# Substitutions in a helical minibinder against a bacterial general stress protein

The binder covers a β-sheet surface of a bacterial general stress protein. Aromatic side chains line this surface, which is bordered by loops and a few polar and charged residues. The 72-residue binder lays two helices across it. Every structure and binding effect described here is a computational prediction, not a measurement.

Target sequence: MDSINRNQPEDNRRDLSATDATARIRDMSDDAGSCFFCTTPLPGSDTGGTRPMSIKQADDTGALWFLSAADSHKNAEIEADPNVRLFLQASKHAGFLVLDGHATISRDRDRIEALWSPVMKTWFTEGKDDPRITVIRVQPVAGYYWDNKHGDFVAATKMAIGAAIGKTLDDSIEGTVAP

Starting binder: SEEEKERFKEMAKNMLKNARRMYKKMKEEYDEDDEEVKEALKALKEMYRYIKGYYKRNFGDGEDLEEELDED

Computed backbone of the complex, before any changes:
């Protein structure tokens, strides 16, 4: 347990294993429900590349799943550069999670149906069969989380997650950073 | 919708305020010369800048975000 860090600076800086990182990502994502989703903006764009998005699922491989319109700026930006950043705040502890990840876009019908909820009709007026629906999968690569335990002390934990986290996870996170 | 837009505005404001508070606490509680502490502070500061940019682009129609969120 690496989140209990009152007056002990050494305990405040722990690297998580890939399994522990996945569990933390799922816990904080489920608590947050939404994130700021950051892409690299296209030249001349005034979007800034940052917008809020609902996290539809954080799965047991550490991947985060979203629904997005095929013709959105974010989809075009991801197609040009799949490197993304996510920022979440967990409400229970006022903690933050920052993730660097790789995004892929698909139209997998089964995944769309699994992630669909009726409120999405506000954005996809033809319902779950709306031809604009795409699925974005974000595979985390690296990140940090901060925990404001008991309001008195802040703990920061580095997550050195290899490129394979979320798909084919290496057992050694530190081993994936070797060239 | 206007309700959704206002909710995201409040989410951004809350995250910015809490991030600055946490940044200040970390600088008080940790050795700033420690390289891992520097990395963590940098990541938190980058998050702050991205969300601040979002806020200014979408809600900066006359309000100065810096004055509202400046916690000395």
């Amino acid at each position: 347990m690496d989140s209990i860090n009152r007056n002990q600076p050494e305990d405040n800086r722990r690297d998580l294993s890939a399994t522990d990182a996945t569990a933390r990502i799922r816990d904080m994502s489920d608590d947050a429900g939404s994130c700021f989703f950051c892409t690299t903006p296209l030249p001349g764009s005034d979007t800034g590349g940052t917008r809020p998005m609902s996290i539809k699922q954080a799965d047991d491989t550490g991947a985060l799943w979203f629904l997005s319109a095929a013709d959105s700026h974010k989809n075009a930006e991801i197609e040009a550069d799949p490197n993304v950043r996510l920022f979440l705040q967990a409400s229970k502890h006022a903690g933050f999670l920052v993730l660097d990840g790789h995004a892929t876009i698909s139209r997998d019908r089964d995944r769309i149906e699994a992630l669909w909820s009726p409120v999405m009709k506000t954005w996809f007026t033809e319902g779950k069969d709306d031809p604009r629906i795409t699925v974005i999968r974000v595979q985390p690569v690296a990140g940090y989380y901060w925990d404001n335990k008991h309001g008195d002390f802040v703990a920061a934990t580095k997550m050195a997650i290899g490129a394979a986290i979320g798909k084919t996870l290496d057992d050694s996170i530190e081993g994936t950073v070797a060239p | 919708s206007e309700e959704e837009k206002e909710r995201f505005k409040e989410m951004a404001k809350n995250m910015l305020k809490n991030a600055r508070r946490m940044y200040k606490k970390m600088k008080e509680e940790y050795d700033e010369d420690d390289e891992e502490v520097k990395e963590a502070l940098k990541a938190l500061k980058e998050m702050y800048r991205y969300i601040k940019g979002y806020y200014k682009r979408n809600f900066g129609d006359g309000e100065d975000l810096e004055e509202e969120l400046d916690e000395d």

Each design is built on and compared with the reference, the best binder so far, which is initially the starting sequence.

## Design 1: Y30W

In silico, Y30W should leave affinity for the target about the same. In the loop between the binder's helices, Tyr30 contacts target Phe153 and hydrogen-bonds to the Val154 backbone. Tryptophan instead rests against target Arg6, Val154, Ala155 and Ala156, so broader packing may offset the lost bond. The reference is unchanged.

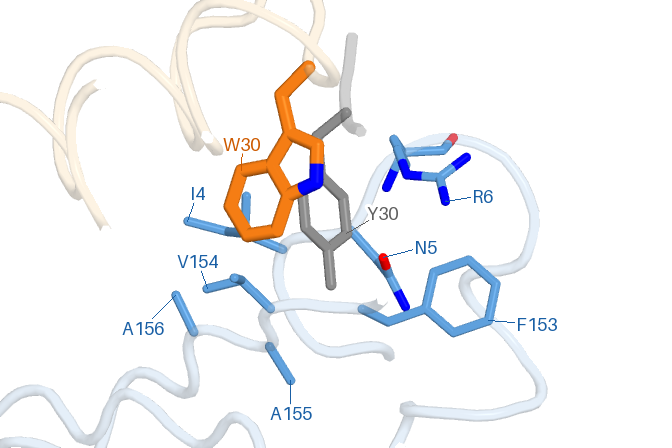
Y30W near target Arg6 and Phe153 to Ala156, with the old side chain gray, the new one orange and target residues blue. Throughout, dashed lines are the polar contacts of just the one model drawn; the text follows the consensus of the predictions, so the two can differ.

## Design 2: I51P

If I51P were made, predicted binding would be compromised. Binder Ile51, in helix 2, touches target Phe36 and Phe87, whereas proline reaches only Phe36. Proline also lacks the amide hydrogen needed for helical bonding and may distort the helix. Ile51 stays.

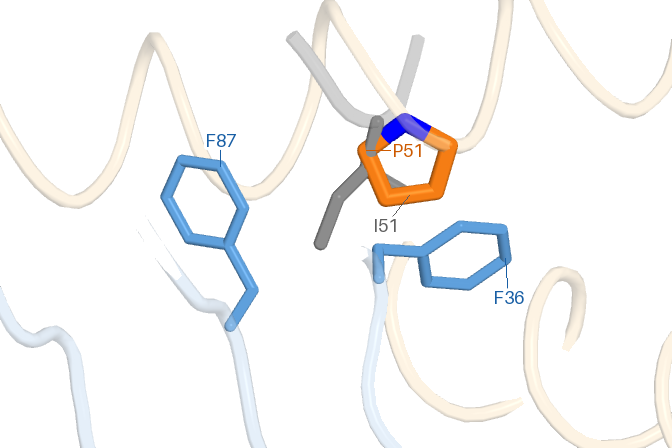
I51P beside target Phe36 and Phe87.

## Design 3: L44I

The L44I variant is predicted to bind about as well as the reference. Both isomers lie against target Trp146 from helix 2, suggesting that this contact tolerates either branching pattern. Leucine is retained.

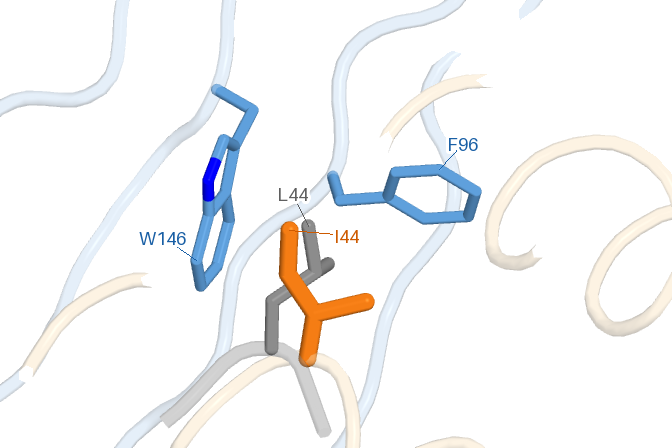
L44I beside target Phe96 and Trp146.

## Design 4: A19Y, V37M and A43F

In silico, A19Y, V37M and A43F together should lower affinity. In binder helix 1, Tyr19 only grazes target Phe96, against which alanine sits snugly. In helix 2, position 37 makes no lasting contact either way, while Phe43 firms up marginal contacts with target Val98 and Tyr144. Binder Ile51 loses target Phe87. The added bulk may shift the helices, but no single substitution can be blamed, and none is kept.

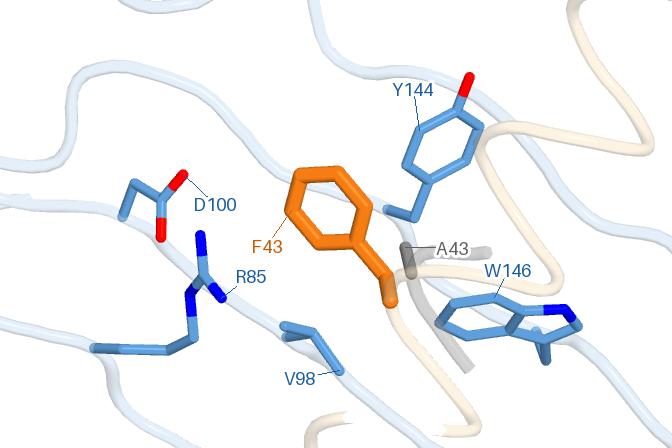
A43F among target Arg85, Val98, Asp100, Tyr144 and Trp146.

## Design 5: A12T

With A12T, binding would be expected to suffer. Ala12 in binder helix 1 fits against target Phe36, which threonine scarcely touches. Binder Met11 also loses that phenylalanine, and binder Glu4 loses target Trp123. A larger, β-branched residue probably disturbs the close approach of this helix, and alanine stays.

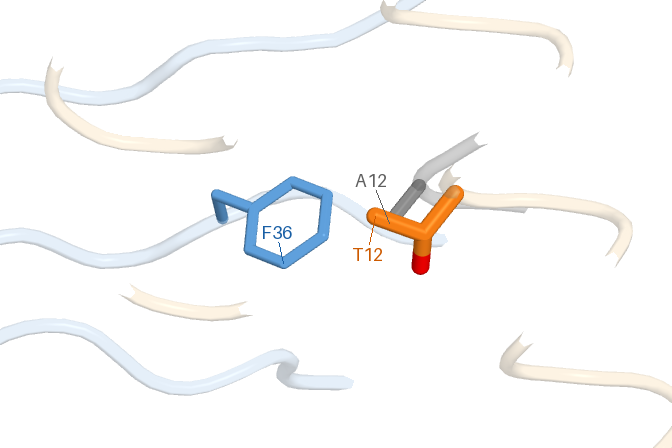
A12T beside target Phe36.

## Design 6: M26W

The M26W variant is modelled as roughly equal to the reference in binding. Met26 in binder helix 1 contacts target Trp146; tryptophan keeps that partner and adds target Phe153, Ala155 and Ala156. The contacts do not explain why the wider coverage brings no gain. The substitution is not adopted.

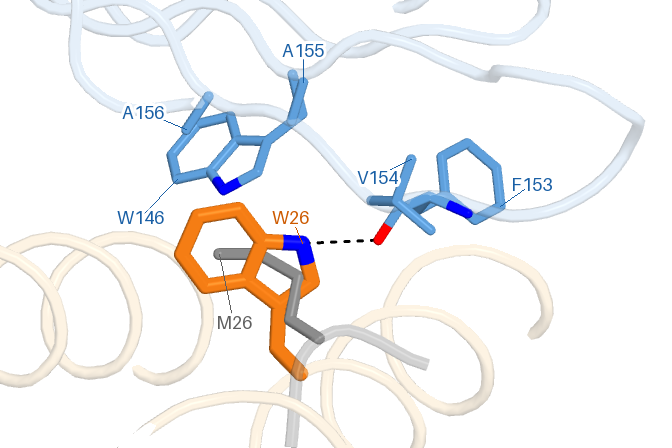
M26W near target Trp146 and Phe153 to Ala156.

## Design 7: M47F

In silico, M47F should lower affinity sharply. From helix 2, both side chains contact target Phe87, Phe96 and Val98. Elsewhere, binder Leu44 gains target Phe96, but binder Met15 and Ala40 lose target Phe87 and Tyr144, respectively. Flexible methionine plausibly conforms to this hydrophobic patch, where a rigid ring displaces its neighbors. Met47 is retained.

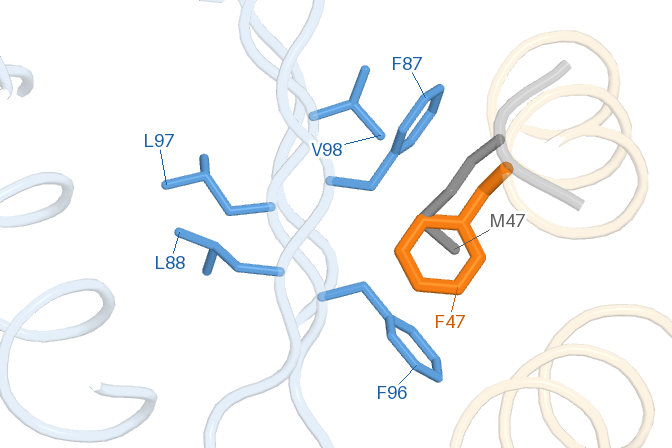
M47F among target Phe87, Leu88, Phe96, Leu97 and Val98.

## Design 8: Y50H

If Y50H were made, predicted binding would improve. At this helix 2 position, histidine preserves tyrosine's contacts with target Cys38 and Phe87 and adds a hydrogen bond to target Thr50. Binder Met22 also gains target Asn148. The smaller polar ring appears to suit a site where hydrophobic and hydroxyl groups meet. This design becomes the reference.

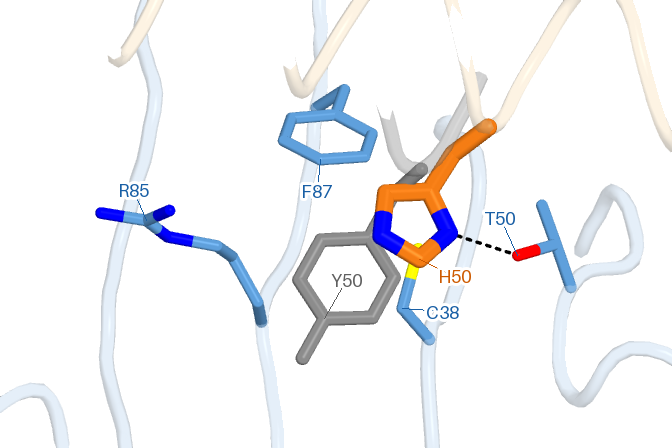
Y50H among target Cys38, Thr50, Arg85 and Phe87.

## Design 9: M15F, E29D and I51L

The variant with M15F, E29D and I51L is predicted to bind less well than the reference. Phe15 in binder helix 1 keeps methionine's target partners, Phe36, Phe87, Leu88, Gln89 and Phe96, and binder Leu51 keeps target Phe36 and Phe87. Position 29, previously clear of the target, now brushes its Asp152 to Val154 loop. Binder Glu46 loses its salt bridge to target Arg85, which may contribute, although the substitutions' effects cannot be separated. The reference stands.

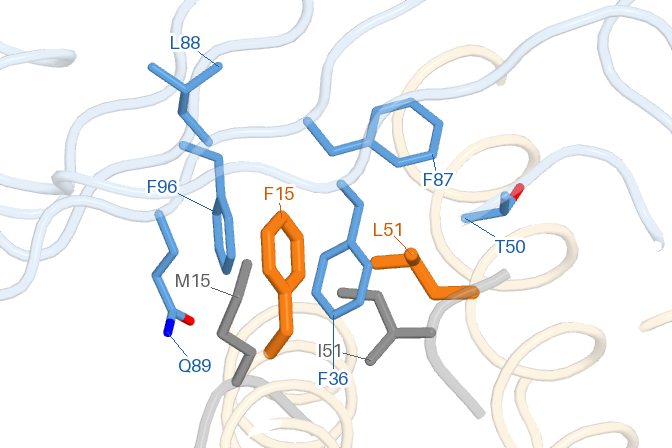
M15F and I51L near target Phe36, Phe87, Gln89 and Phe96.

## Design 10: E4K, E29D and E46D

In silico, E4K, E29D and E46D together should raise affinity. In binder helix 1, Lys4 leans on target Trp123 as glutamate does, and position 29 remains without a stable partner. In helix 2, Asp46 maintains the salt bridge to target Arg85, and Ala43 gains target Tyr144. A cation near the indole ring or a shorter acid in the bridge could help, but the nearly unchanged contacts identify no cause. All three enter the new reference alongside Y50H.

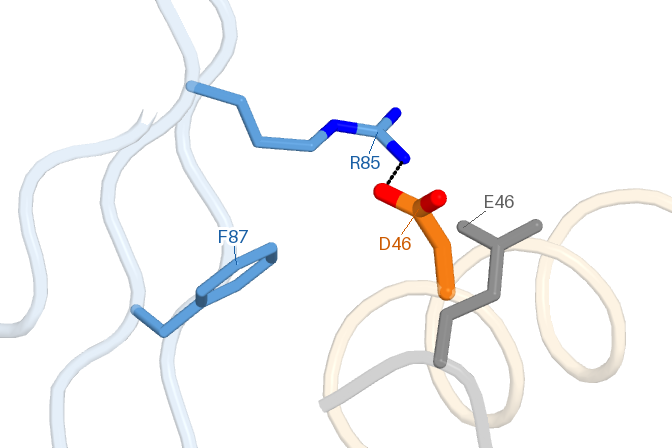
E46D beside target Arg85 and Phe87.

## Design 11: A12W, M22I and Y30V

If A12W, M22I and Y30V were made, predicted binding would be severely compromised. Binder Trp12 still contacts target Phe36, but binder Lys4 loses target Trp123, and binder Met11 loses target Ser34 and Phe36, as though the large ring lifts helix 1. Further along that helix, Ile22 keeps target Phe96 and Trp146 but loses Phe153. Binder Val30 lacks tyrosine's hydrogen bond to the target Phe153 backbone. Any of these losses may matter, and the set is discarded.

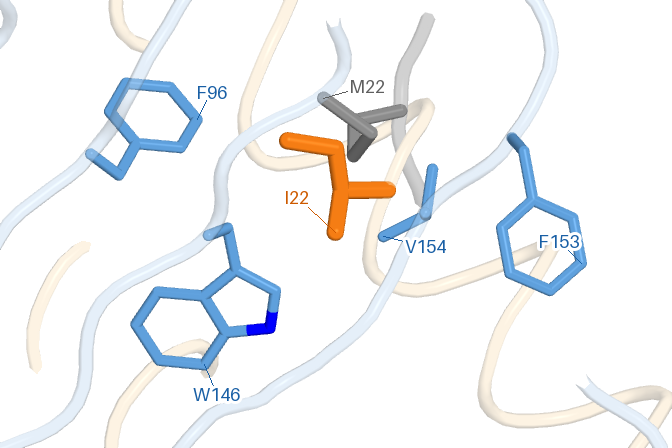
M22I among target Phe96, Trp146, Phe153 and Val154.

## Design 12: N18S, M26L and D29E

The variant with N18S, M26L and D29E is computed to be a weaker binder than the reference. All three lie in helix 1. Binder Ser18 retains asparagine's hydrogen bond to target Gln89 but not its contact with Phe96. Binder Leu26 no longer reaches target Trp146, and position 29 stays unengaged. Binder Glu39 and Ala43 also lose target Tyr144. Reduced coverage of the aromatic surface is a plausible joint cause, and none is carried forward.

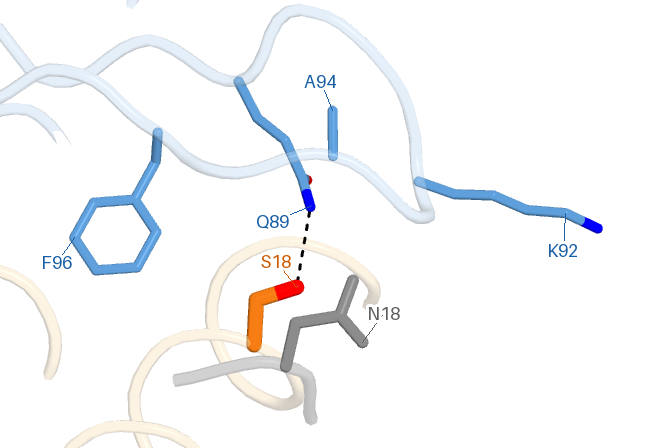
N18S near target Gln89, Lys92, Ala94 and Phe96.

## Design 13: A19L

In silico, A19L should lower affinity. Leucine exchanges alanine's contact with target Phe96 for one with Phe87, while binder Ala12 and Met15 lose target Phe36 and Phe96, respectively. New peripheral contacts, including a salt bridge from binder Glu36 to target Arg13, apparently do not compensate. Consistent with design 4, position 19 seems to have little spare room. Alanine stays.

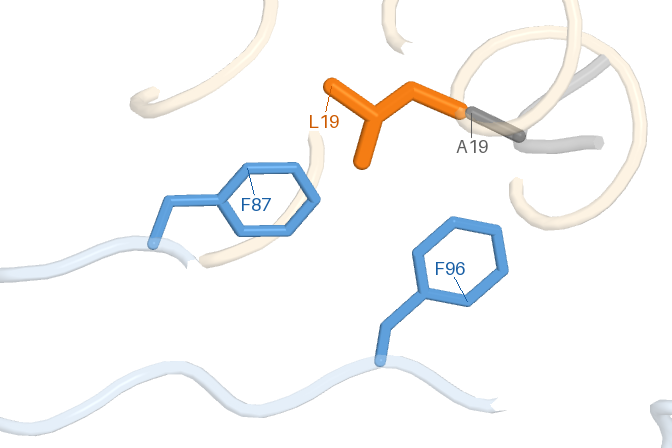
A19L beside target Phe87 and Phe96.

## Design 14: K25R, Y30F and A43V

With K25R, Y30F and A43V, binding would be expected to remain essentially untouched. Binder position 25, in helix 1, trades contact with target Phe153 for a salt bridge to Asp152. Binder Phe30, lacking a hydroxyl, gives up the backbone hydrogen bond and meets target Ile4 and Asn5. Binder Val43 adds target Val98 to alanine's partners, Tyr144 and Trp146. Gains and losses may cancel, and the reference is unchanged.

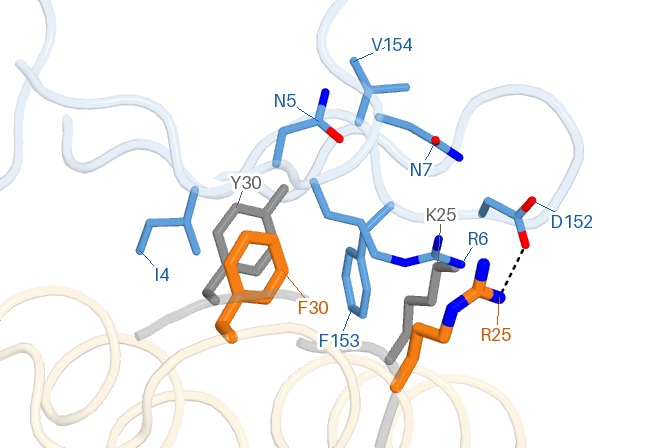
Y30F and K25R near target Ile4, Asn5, Asp152 and Phe153.

## Design 15: K25R

The variant with K25R alone is predicted to bind about as well as the reference. Lysine's contact with target Phe153 gives way to contact with target Asp152 and hydrogen bonds to Asn148 and the Gly151 backbone. This target loop seems to accept either long, basic side chain. Lysine is retained.

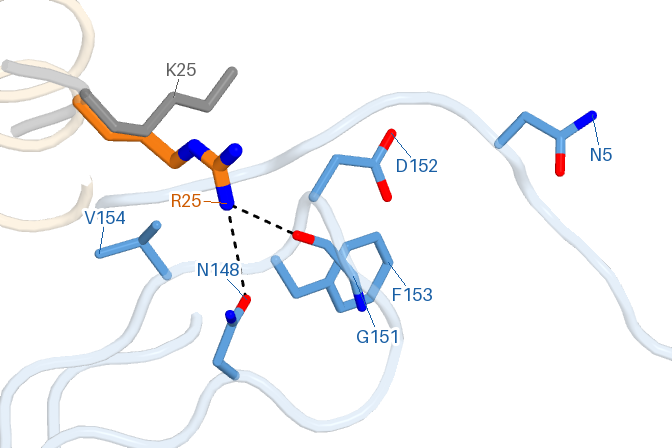
K25R near target Asn148, Gly151, Asp152 and Phe153.

## Final binder and interface preferences

Design 10 is the best overall. It carries E4K, E29D, E46D and Y50H and is predicted to bind far better than the starting sequence, with a confidently modelled interface.

Final binder: SEEKKERFKEMAKNMLKNARRMYKKMKEDYDEDDEEVKEALKALKDMYRHIKGYYKRNFGDGEDLEEELDED

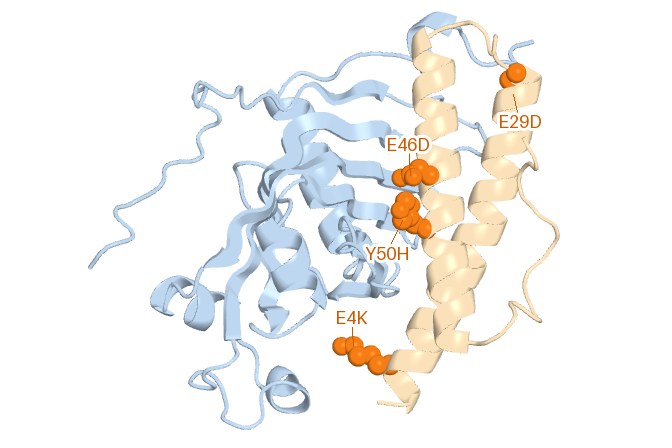
The final complex, with the target pale blue, the binder pale orange and side chains that differ from the start as orange spheres.

The predictions favor a closely fitted hydrophobic face, with binder Met15, Met22, Met26, Leu44, Met47 and Ile51 covering target Phe36, Phe87, Phe96 and Trp146. Alanine is preferred at binder positions 12 and 19, and methionine over phenylalanine at 47. Binder Phe8, Met11, Tyr54 and Arg57 extend the interface but are not varied here.

Around this core, the predictions favor histidine at binder position 50, although the final model shows it touching target Thr50 without the hydrogen bond. Binder Lys4, Asp29 and Asp46 are supported only as a set, with the last pairing with target Arg85. Binder positions 25, 30 and 44 tolerate similar basic, aromatic and aliphatic residues, respectively. The changes to avoid are proline within helix 2 and added bulk where the helices already lie close against the sheet.